# A nanobody against the Kitasatospora tail terminator

A proline lay at the centre of the binding site on the Kitasatospora tail terminator, in a loop bordered by a short strand and a helix. Both the structures and the binding effects described here were computed, not measured.

Target sequence: MTEPALLPDVEEVFTQWLTAQSALSGVIVCTSLPITYDGSQRVVRLDRIGGAADYLMRIDRPRLDVDCWGPSKAAASDLTALVRRLLLVDLIQGANLSQWSCSISDVREDVGPQYLDEPDYPPAGRYLMQITAVVHSA

Starting nanobody: QVQLQESGGGLVQAGGSLRLSCVASGRTFNLYAMVWFRQAPGKERKFVAAIISGVTTYAESVKGRFTISRDNAKNTVHLQMNSLKPEDTAVYYCHSEDLIKGDQYWGKGTQVTVSS

Here is the predicted structure of the unmutated complex.
């Protein structure tokens, strides 16, 4: 081992894993909206909003905001449904996260999708959900 | 760290074409927003075109004339500029944005001059 073990950067792990999913082809996955965002794009933004590590920093329990935008409310809702399935089901049931030296044993939905206005970019739609994951360092 | 190197600028007659290139070096190219901006003398830097995860966006003034594309194998982004007009004269800057860490990177620019 050439460096001390650290808990993984969950924003990086989750955004990279989501970006690799074929269901999200043509979707921008990020932690910051790109400066060129104009409301015409489908975007998933994922931000850590809390959560605590335990057990000598071998287990992390990040709480995450997951924002989904689409060029219409319907498009945002459809994107939200896809992301919700990916995070609550597919991520737990077989995601290979070995490139980040971690695994995920659970994902819990803390707040289901909530519609938010996006008045600066009509007719774009936006949904926010919140999850907590249980992340184990290898 | 991402470093950006533009090339392909020059002098061209109105109606002509140029192809700009921006070679990126550093971390994973696929997650960065790659953007072209331009700045005419005495004016603010203005958005031209962007490519993010295969999604392209264009300023209205260049739609139909300019095409942005990306070669991930060579870490290169191109801007094909057709039907050039004197108002396209500017220094063209390559810009990259790391959409995970928020870091921004700029090239040094390449001059494009369109004569009538």
């Amino acid at each position: 081992m050439t460096e001390p073990a650290l808990l993984p950067d969950v924003e990086e792990v989750f955004t990279q894993w989501l970006t690799a999913q074929s269901a999200l082809s043509g979707v921008i996955v990020c932690t910051s909206l790109p400066i060129t965002y104009d409301g015409s794009q489908r975007v998933v933004r994922l931000d850590r909003i809390g959560g605590a590590a335990d057990y000598l920093m071998r287990i992390d329990r990040p709480r995450l905001d997951v924002d989904c935008w689409g060029p219409s409310k319907a498009a945002a809702s459809d994107l939200t449904a896809l992301v919700r399935r990916l995070l609550l089901v597919d991520l737990i049931q077989g995601a290979n996260l070995s490139q980040w030296s971690c695994s995920i044993s659970d994902v819990r939905e803390d707040v289901g999708p909530q519609y938010l206005d996006e008045p600066d970019y009509p007719p774009a739609g936006r949904y926010l959900m919140q999850i907590t994951a249980v992340v184990h360092s290898a | 760290q991402v470093q950006l190197q533009e090339s392909g600028g020059g002098l061209v007659q109105a109606g002509g074409s140029l192809r700009l290139s921006c070679v990126a070096s550093g971390r994973t190219f696929n997650l960065y927003a790659m953007v072209w901006f331009r700045q005419a003398p005495g004016k603010e830097r203005k958005f031209v075109a962007a490519i993010i995860s295969g999604v392209t966006t264009y300023a209205e003034s260049v739609k139909g004339r300019f095409t942005i594309s990306r070669d991930n194998a060579k870490n290169t982004v191109h801007l094909q500029m057709n039907s050039l007009k004197p108002e396209d004269t500017a220094v063209y800057y390559c810009h990259s944005e790391d959409l995970i860490k928020g870091d921004q990177y700029w090239g040094k620019g390449t001059q494009v001059t369109v004569s009538s």

Residues are numbered sequentially along each chain, without an antibody numbering scheme. In the starting model, binder Ile52 and Leu99 met the central proline, target Pro34. The binder's framework lay against target Ile35 and Thr36, while its Leu31, Ile100 and Lys101 reached the helix and nearby Asp9. Each trial was made from, and compared with, the best design so far, called the reference.

## CDR3 and the central loop

The first trial changed binder Glu97 to Gln, and the predicted hold on the target became far stronger. The glutamate had hydrogen-bonded to the backbone of target Ile35. Glutamine kept that bond, added one to the Leu33 backbone and rested against Pro34. An amide can both donate and accept hydrogen bonds and carries no charge to bury, which probably suited this exposed backbone. Although binder Lys101 lost its salt bridge to target Glu12, the variant became the reference.

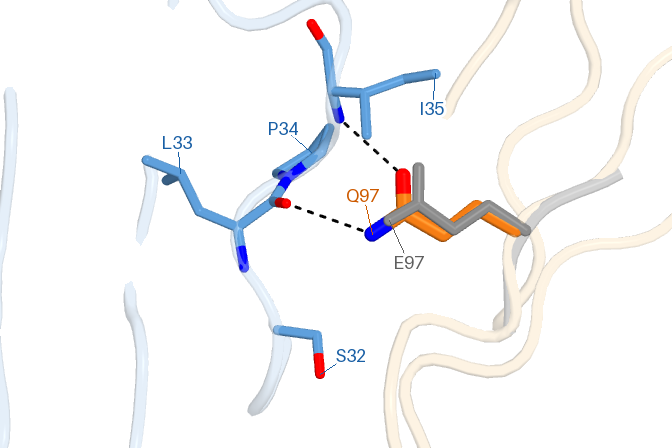
Glu97 to Gln beside target Leu33, Pro34 and Ile35, with the old side chain in gray, the new one in orange and target residues in blue. Throughout, dashed lines are the polar contacts of just the one model drawn; the description keeps to bonds found in a majority of the models.

When binder Gly102 was changed to Arg, predicted engagement faded sharply. Glycine had only grazed target Ser32, whereas arginine lay against it, bonded to the Thr31 backbone and formed a salt bridge with Asp47. Binder His95 lost contact with target Ile35, but the contacts did not readily explain so large a decline.

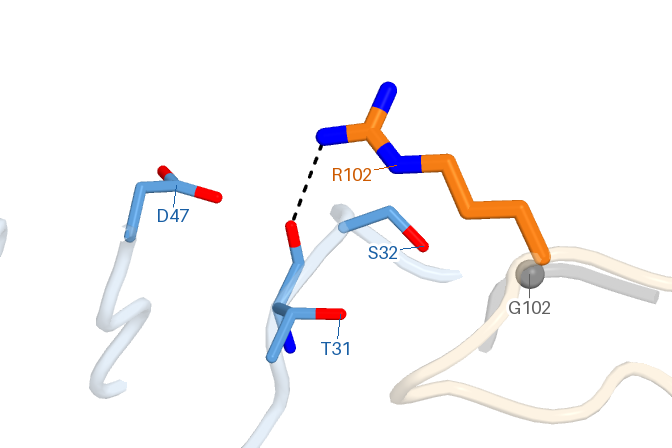
Gly102 to Arg with target Thr31, Ser32 and Asp47.

Carrying Ile52 to Val, Val55 to Tyr, Gln97 to Ile and Gln104 to Phe, the binder was expected to attach far less firmly. The variant could not be placed reliably, so its contacts were unknown. Isoleucine could not reproduce the hydrogen bonds of Gln97, but the changes beside target Ile28, Gly26 and Ile35 may also have contributed.

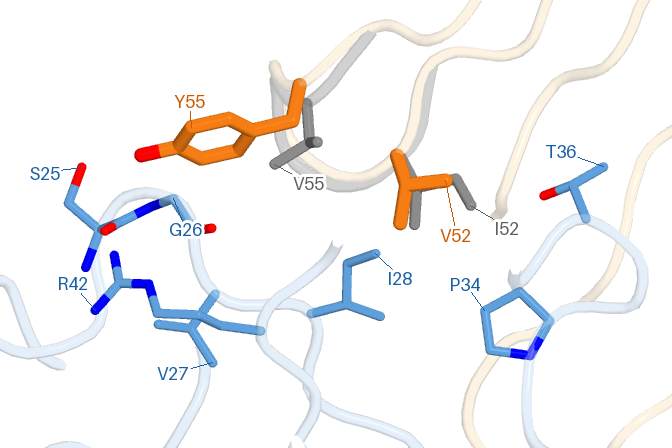
Val55 to Tyr and Ile52 to Val, laid onto the earlier design's pose, near target Gly26, Ile28 and Pro34.

In the Gln97 to Val variant, the modelled hold was far weaker, again without a dependable binding arrangement. Valine is short and has no polar group to offer the backbone of target Leu33 and Ile35. Together with the glutamate comparison, this suggested that the position needed both reach and a neutral hydrogen-bonding tip.

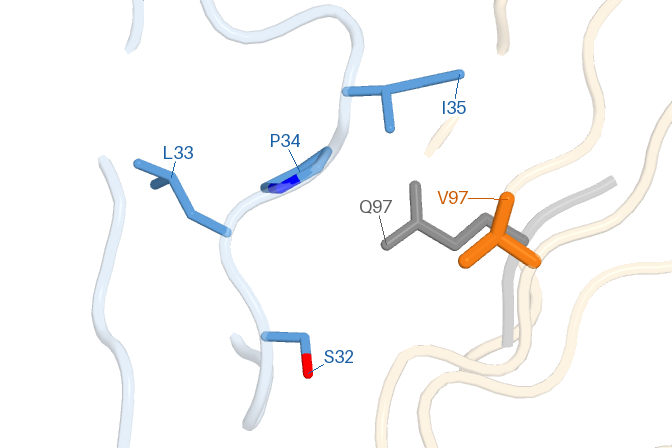
Gln97 to Val with target Leu33, Pro34 and Ile35.

## The helix and adjoining strand

The next trial combined Ala50 to Gly, Ser53 to Gly, Val55 to Phe and Ile100 to Asp, and computed engagement fell steeply. No trustworthy complex emerged. Binder Ile100 had lain against target Glu12 and Thr15, where an aspartate might have met charge repulsion. The glycines could also have loosened CDR2, and no single cause was isolated.

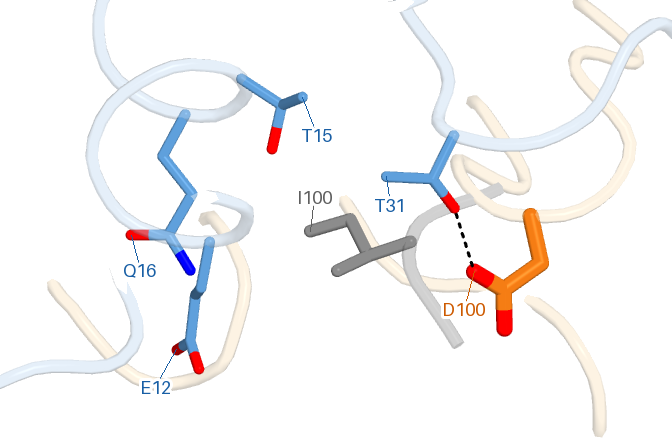
Ile100 to Asp near target Glu12, Thr15 and Gln16.

With binder Leu99 changed to Gln, attachment was predicted to be less firm. Leucine had covered target Cys30 and Pro34, its backbone pairing with those of Thr31 and Ser32. Glutamine kept the Thr31 bonds but turned toward the helix, touching Thr15 and bonding to Thr19 and the Val29 backbone. Binder Leu31 lost its helix contacts. New polar bonds here and in CDR1 apparently did not repay the lost nonpolar packing.

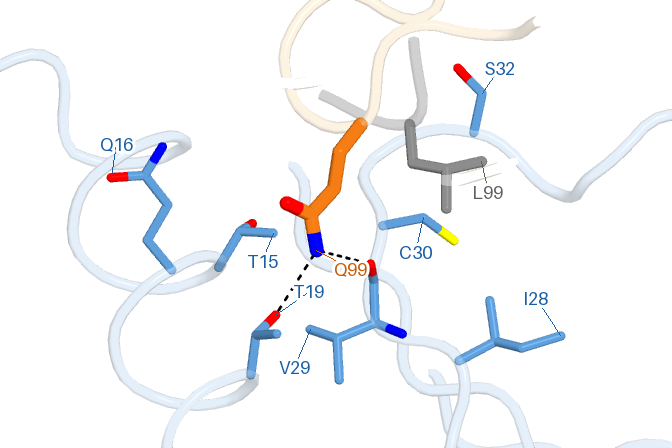
Leu99 to Gln among target Thr15, Thr19, Val29 and Cys30.

The variant with Leu31 to Phe, Ile52 to Phe, Leu99 to Trp and Ile100 to Val had a much weaker predicted hold. Its position on the target was unresolved. All the replaced residues had made close contact, so the aromatic rings may have crowded a surface that aliphatic side chains already fitted.

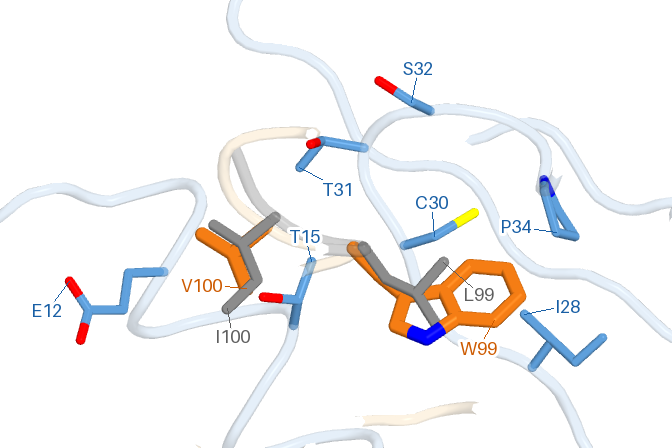
Leu99 to Trp and Ile100 to Val near target Glu12, Cys30, Thr31 and Pro34.

## CDR1, CDR2 and the far end of the loop

With Tyr32 to Leu, Ala33 to Ser, Thr56 to Ala and Thr57 to Arg, predicted engagement intensified. Binder positions 32, 33 and 56 made no lasting contact before or after. Thr57 had only brushed target Asp38 and Gln41, but the longer, positive arginine lay along Asp38, formed a salt bridge with it and bonded to the Thr36 backbone. Binder Phe37 also gained contact with target Thr36 as binder Ala50 lost it. Arginine was the likeliest contributor, although it was not introduced alone. All four mutations passed into the new reference.

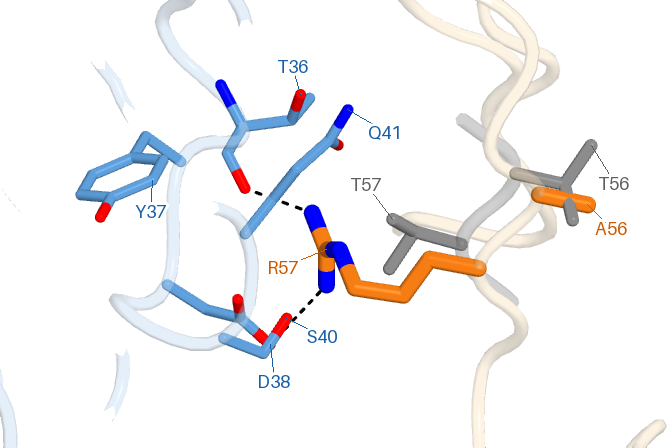
Thr57 to Arg and Thr56 to Ala with target Thr36, Asp38 and Gln41.

A binder carrying Phe29 to Leu, Val55 to Tyr, Arg57 to Ile and Gly102 to Ser was expected to attach much less firmly. Position 29 stayed clear of the target, while Tyr55 bonded to target Ser40 and Ser102 to target Ser32. Isoleucine, however, gave up the arginine's salt bridge and backbone bond. Binder Phe37 and Phe47 also left target Thr36, and Gln97 lost its bond to target Leu33. These losses probably outweighed the gains, though they could not be assigned to one mutation.

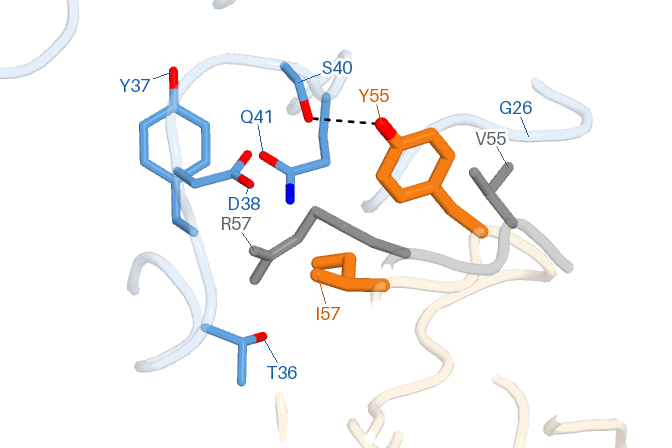
Arg57 to Ile and Val55 to Tyr near target Thr36, Asp38, Ser40 and Gln41.

In the Leu31 to Ile variant, the computed hold was weaker. Leucine had spanned Gln16 and Thr19 on the target helix, whereas isoleucine reached only Gln16, perhaps because it branches closer to the backbone. Binder Phe37 also lost target Thr36, and a new salt bridge from binder Arg27 to target Glu12 did not compensate.

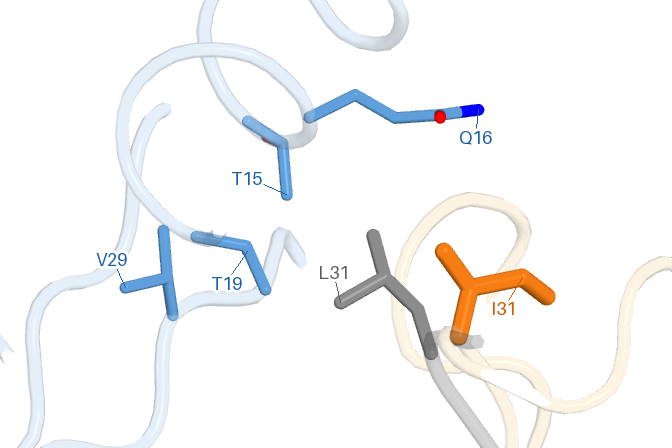
Leu31 to Ile against target Gln16 and Thr19.

After binder Arg57 was changed to Tyr, modelled engagement dropped greatly. The ring settled against target Gln41, abandoning both Asp38 and the Thr36 backbone, while binder Phe37 and Gln104 lost their contacts with the loop. This single mutation supported the inference that position 57 needed a long, positive side chain and that bulk was no substitute.

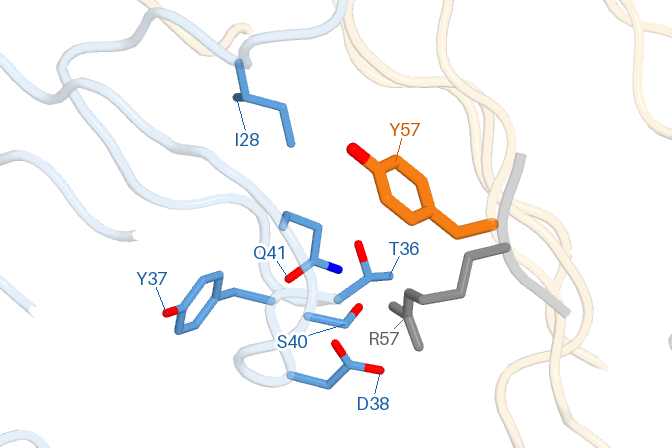
Arg57 to Tyr with target Thr36, Asp38 and Gln41.

## The flanks of the site

Carrying Val55 to Pro, the binder was predicted to attach less firmly. Valine had fitted against target Gly26 and Gln41, but proline kept only a glancing contact with Gly26. Its ring probably offered less reach and may have constrained the CDR2 turn.

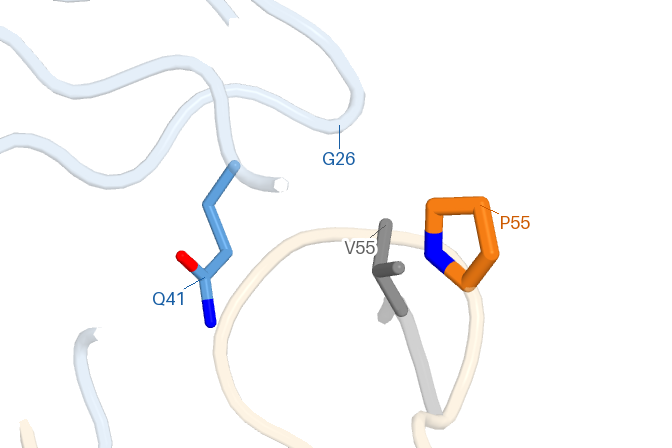
Val55 to Pro beside target Gly26 and Gln41.

In the variant combining Leu31 to Asp, Leu99 to Arg, Ile100 to Phe and Gly102 to Arg, the expected hold was far weaker. No credible placement was found. Charges replaced the leucines that had covered the target's helix and Pro34, a plausible penalty, and Arg102 had already fared poorly alone in an earlier reference.

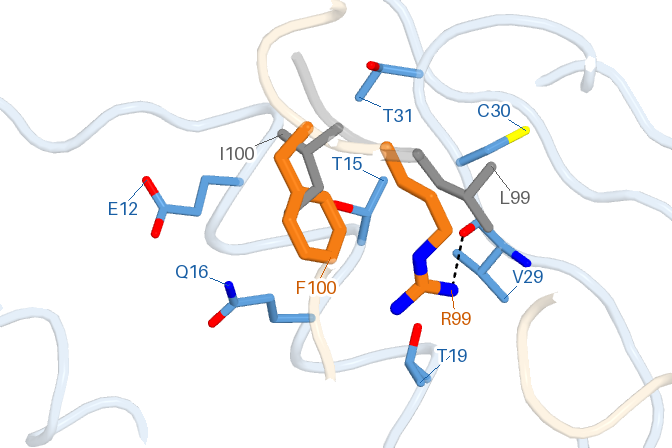
Leu99 to Arg and Ile100 to Phe near target Glu12, Gln16, Cys30 and Thr31.

With binder Ile52 changed to Phe, predicted engagement weakened severely. Isoleucine had bridged target Ile28 and Pro34 while its backbone bonded to Gln41. Phenylalanine retained only Ile28, suggesting that a broad, flat ring fitted this space poorly. A restored salt bridge between binder Lys101 and target Glu12 did not offset the loss.

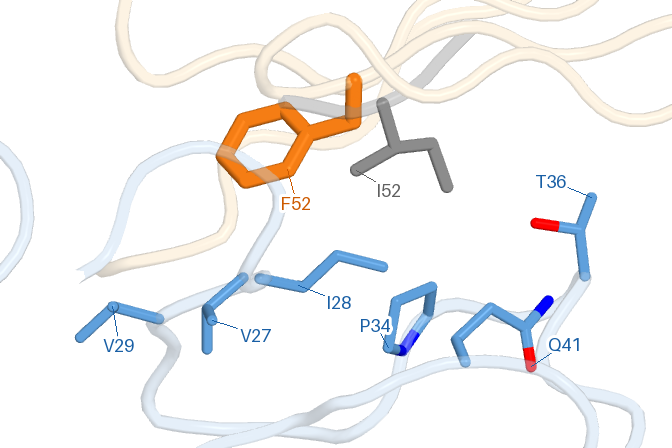
Ile52 to Phe with target Ile28, Pro34 and Gln41.

When binder Val55 was changed to Asn, attachment was computed to be less firm. Asparagine stayed against target Gly26 and bonded to its backbone, but lost Gln41, and binder Phe37 lost target Thr36. As with proline, the result suggested that valine's value lay in spanning both Gly26 and Gln41.

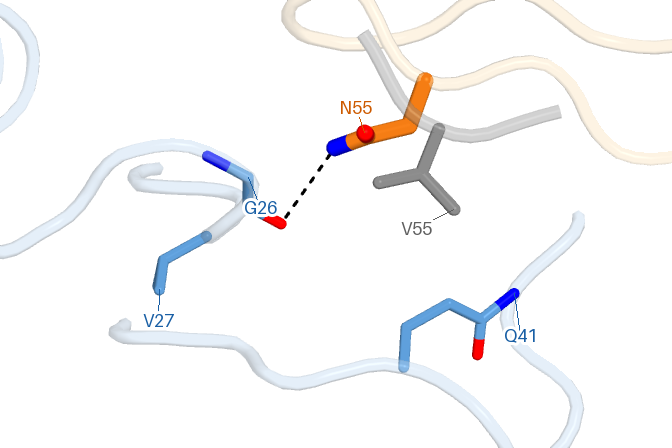
Val55 to Asn near target Gly26, Val27 and Gln41.

## The interface as a whole

The best design was the reference established in the eighth trial, carrying Tyr32 to Leu, Ala33 to Ser, Thr56 to Ala, Thr57 to Arg and Glu97 to Gln. Its interface was modelled with confidence, and its predicted binding far exceeded that of the starting nanobody.

Final nanobody: QVQLQESGGGLVQAGGSLRLSCVASGRTFNLLSMVWFRQAPGKERKFVAAIISGVARYAESVKGRFTISRDNAKNTVHLQMNSLKPEDTAVYYCHSQDLIKGDQYWGKGTQVTVSS

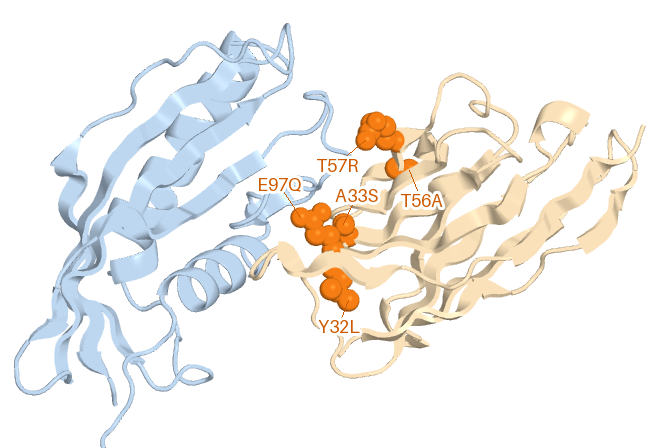
The final complex, with the target in pale blue, the binder in pale orange and side chains that differ from the start as orange spheres.

The predictions favored a binder that gripped the target's loop with a neutral glutamine at position 97, bonded to the backbone on either side of Pro34, and an arginine at 57, paired with Asp38. They favored aliphatic side chains around these anchors: Leu99 over target Cys30 and Pro34, Ile52 between Ile28 and Pro34, Val55 against Gly26 and Gln41, and Leu31 on the helix. Binder Ile100 and the framework phenylalanines at 37 and 47 completed the surface but were never varied alone.

The predictions disfavored an acidic or short nonpolar residue at 97, loss of the positive charge at 57, an aromatic ring at 52, polar replacements at 55 or 99, and arginine in place of Gly102. Extra hydrogen bonds and salt bridges generally brought no predicted benefit when they came at the cost of existing packing.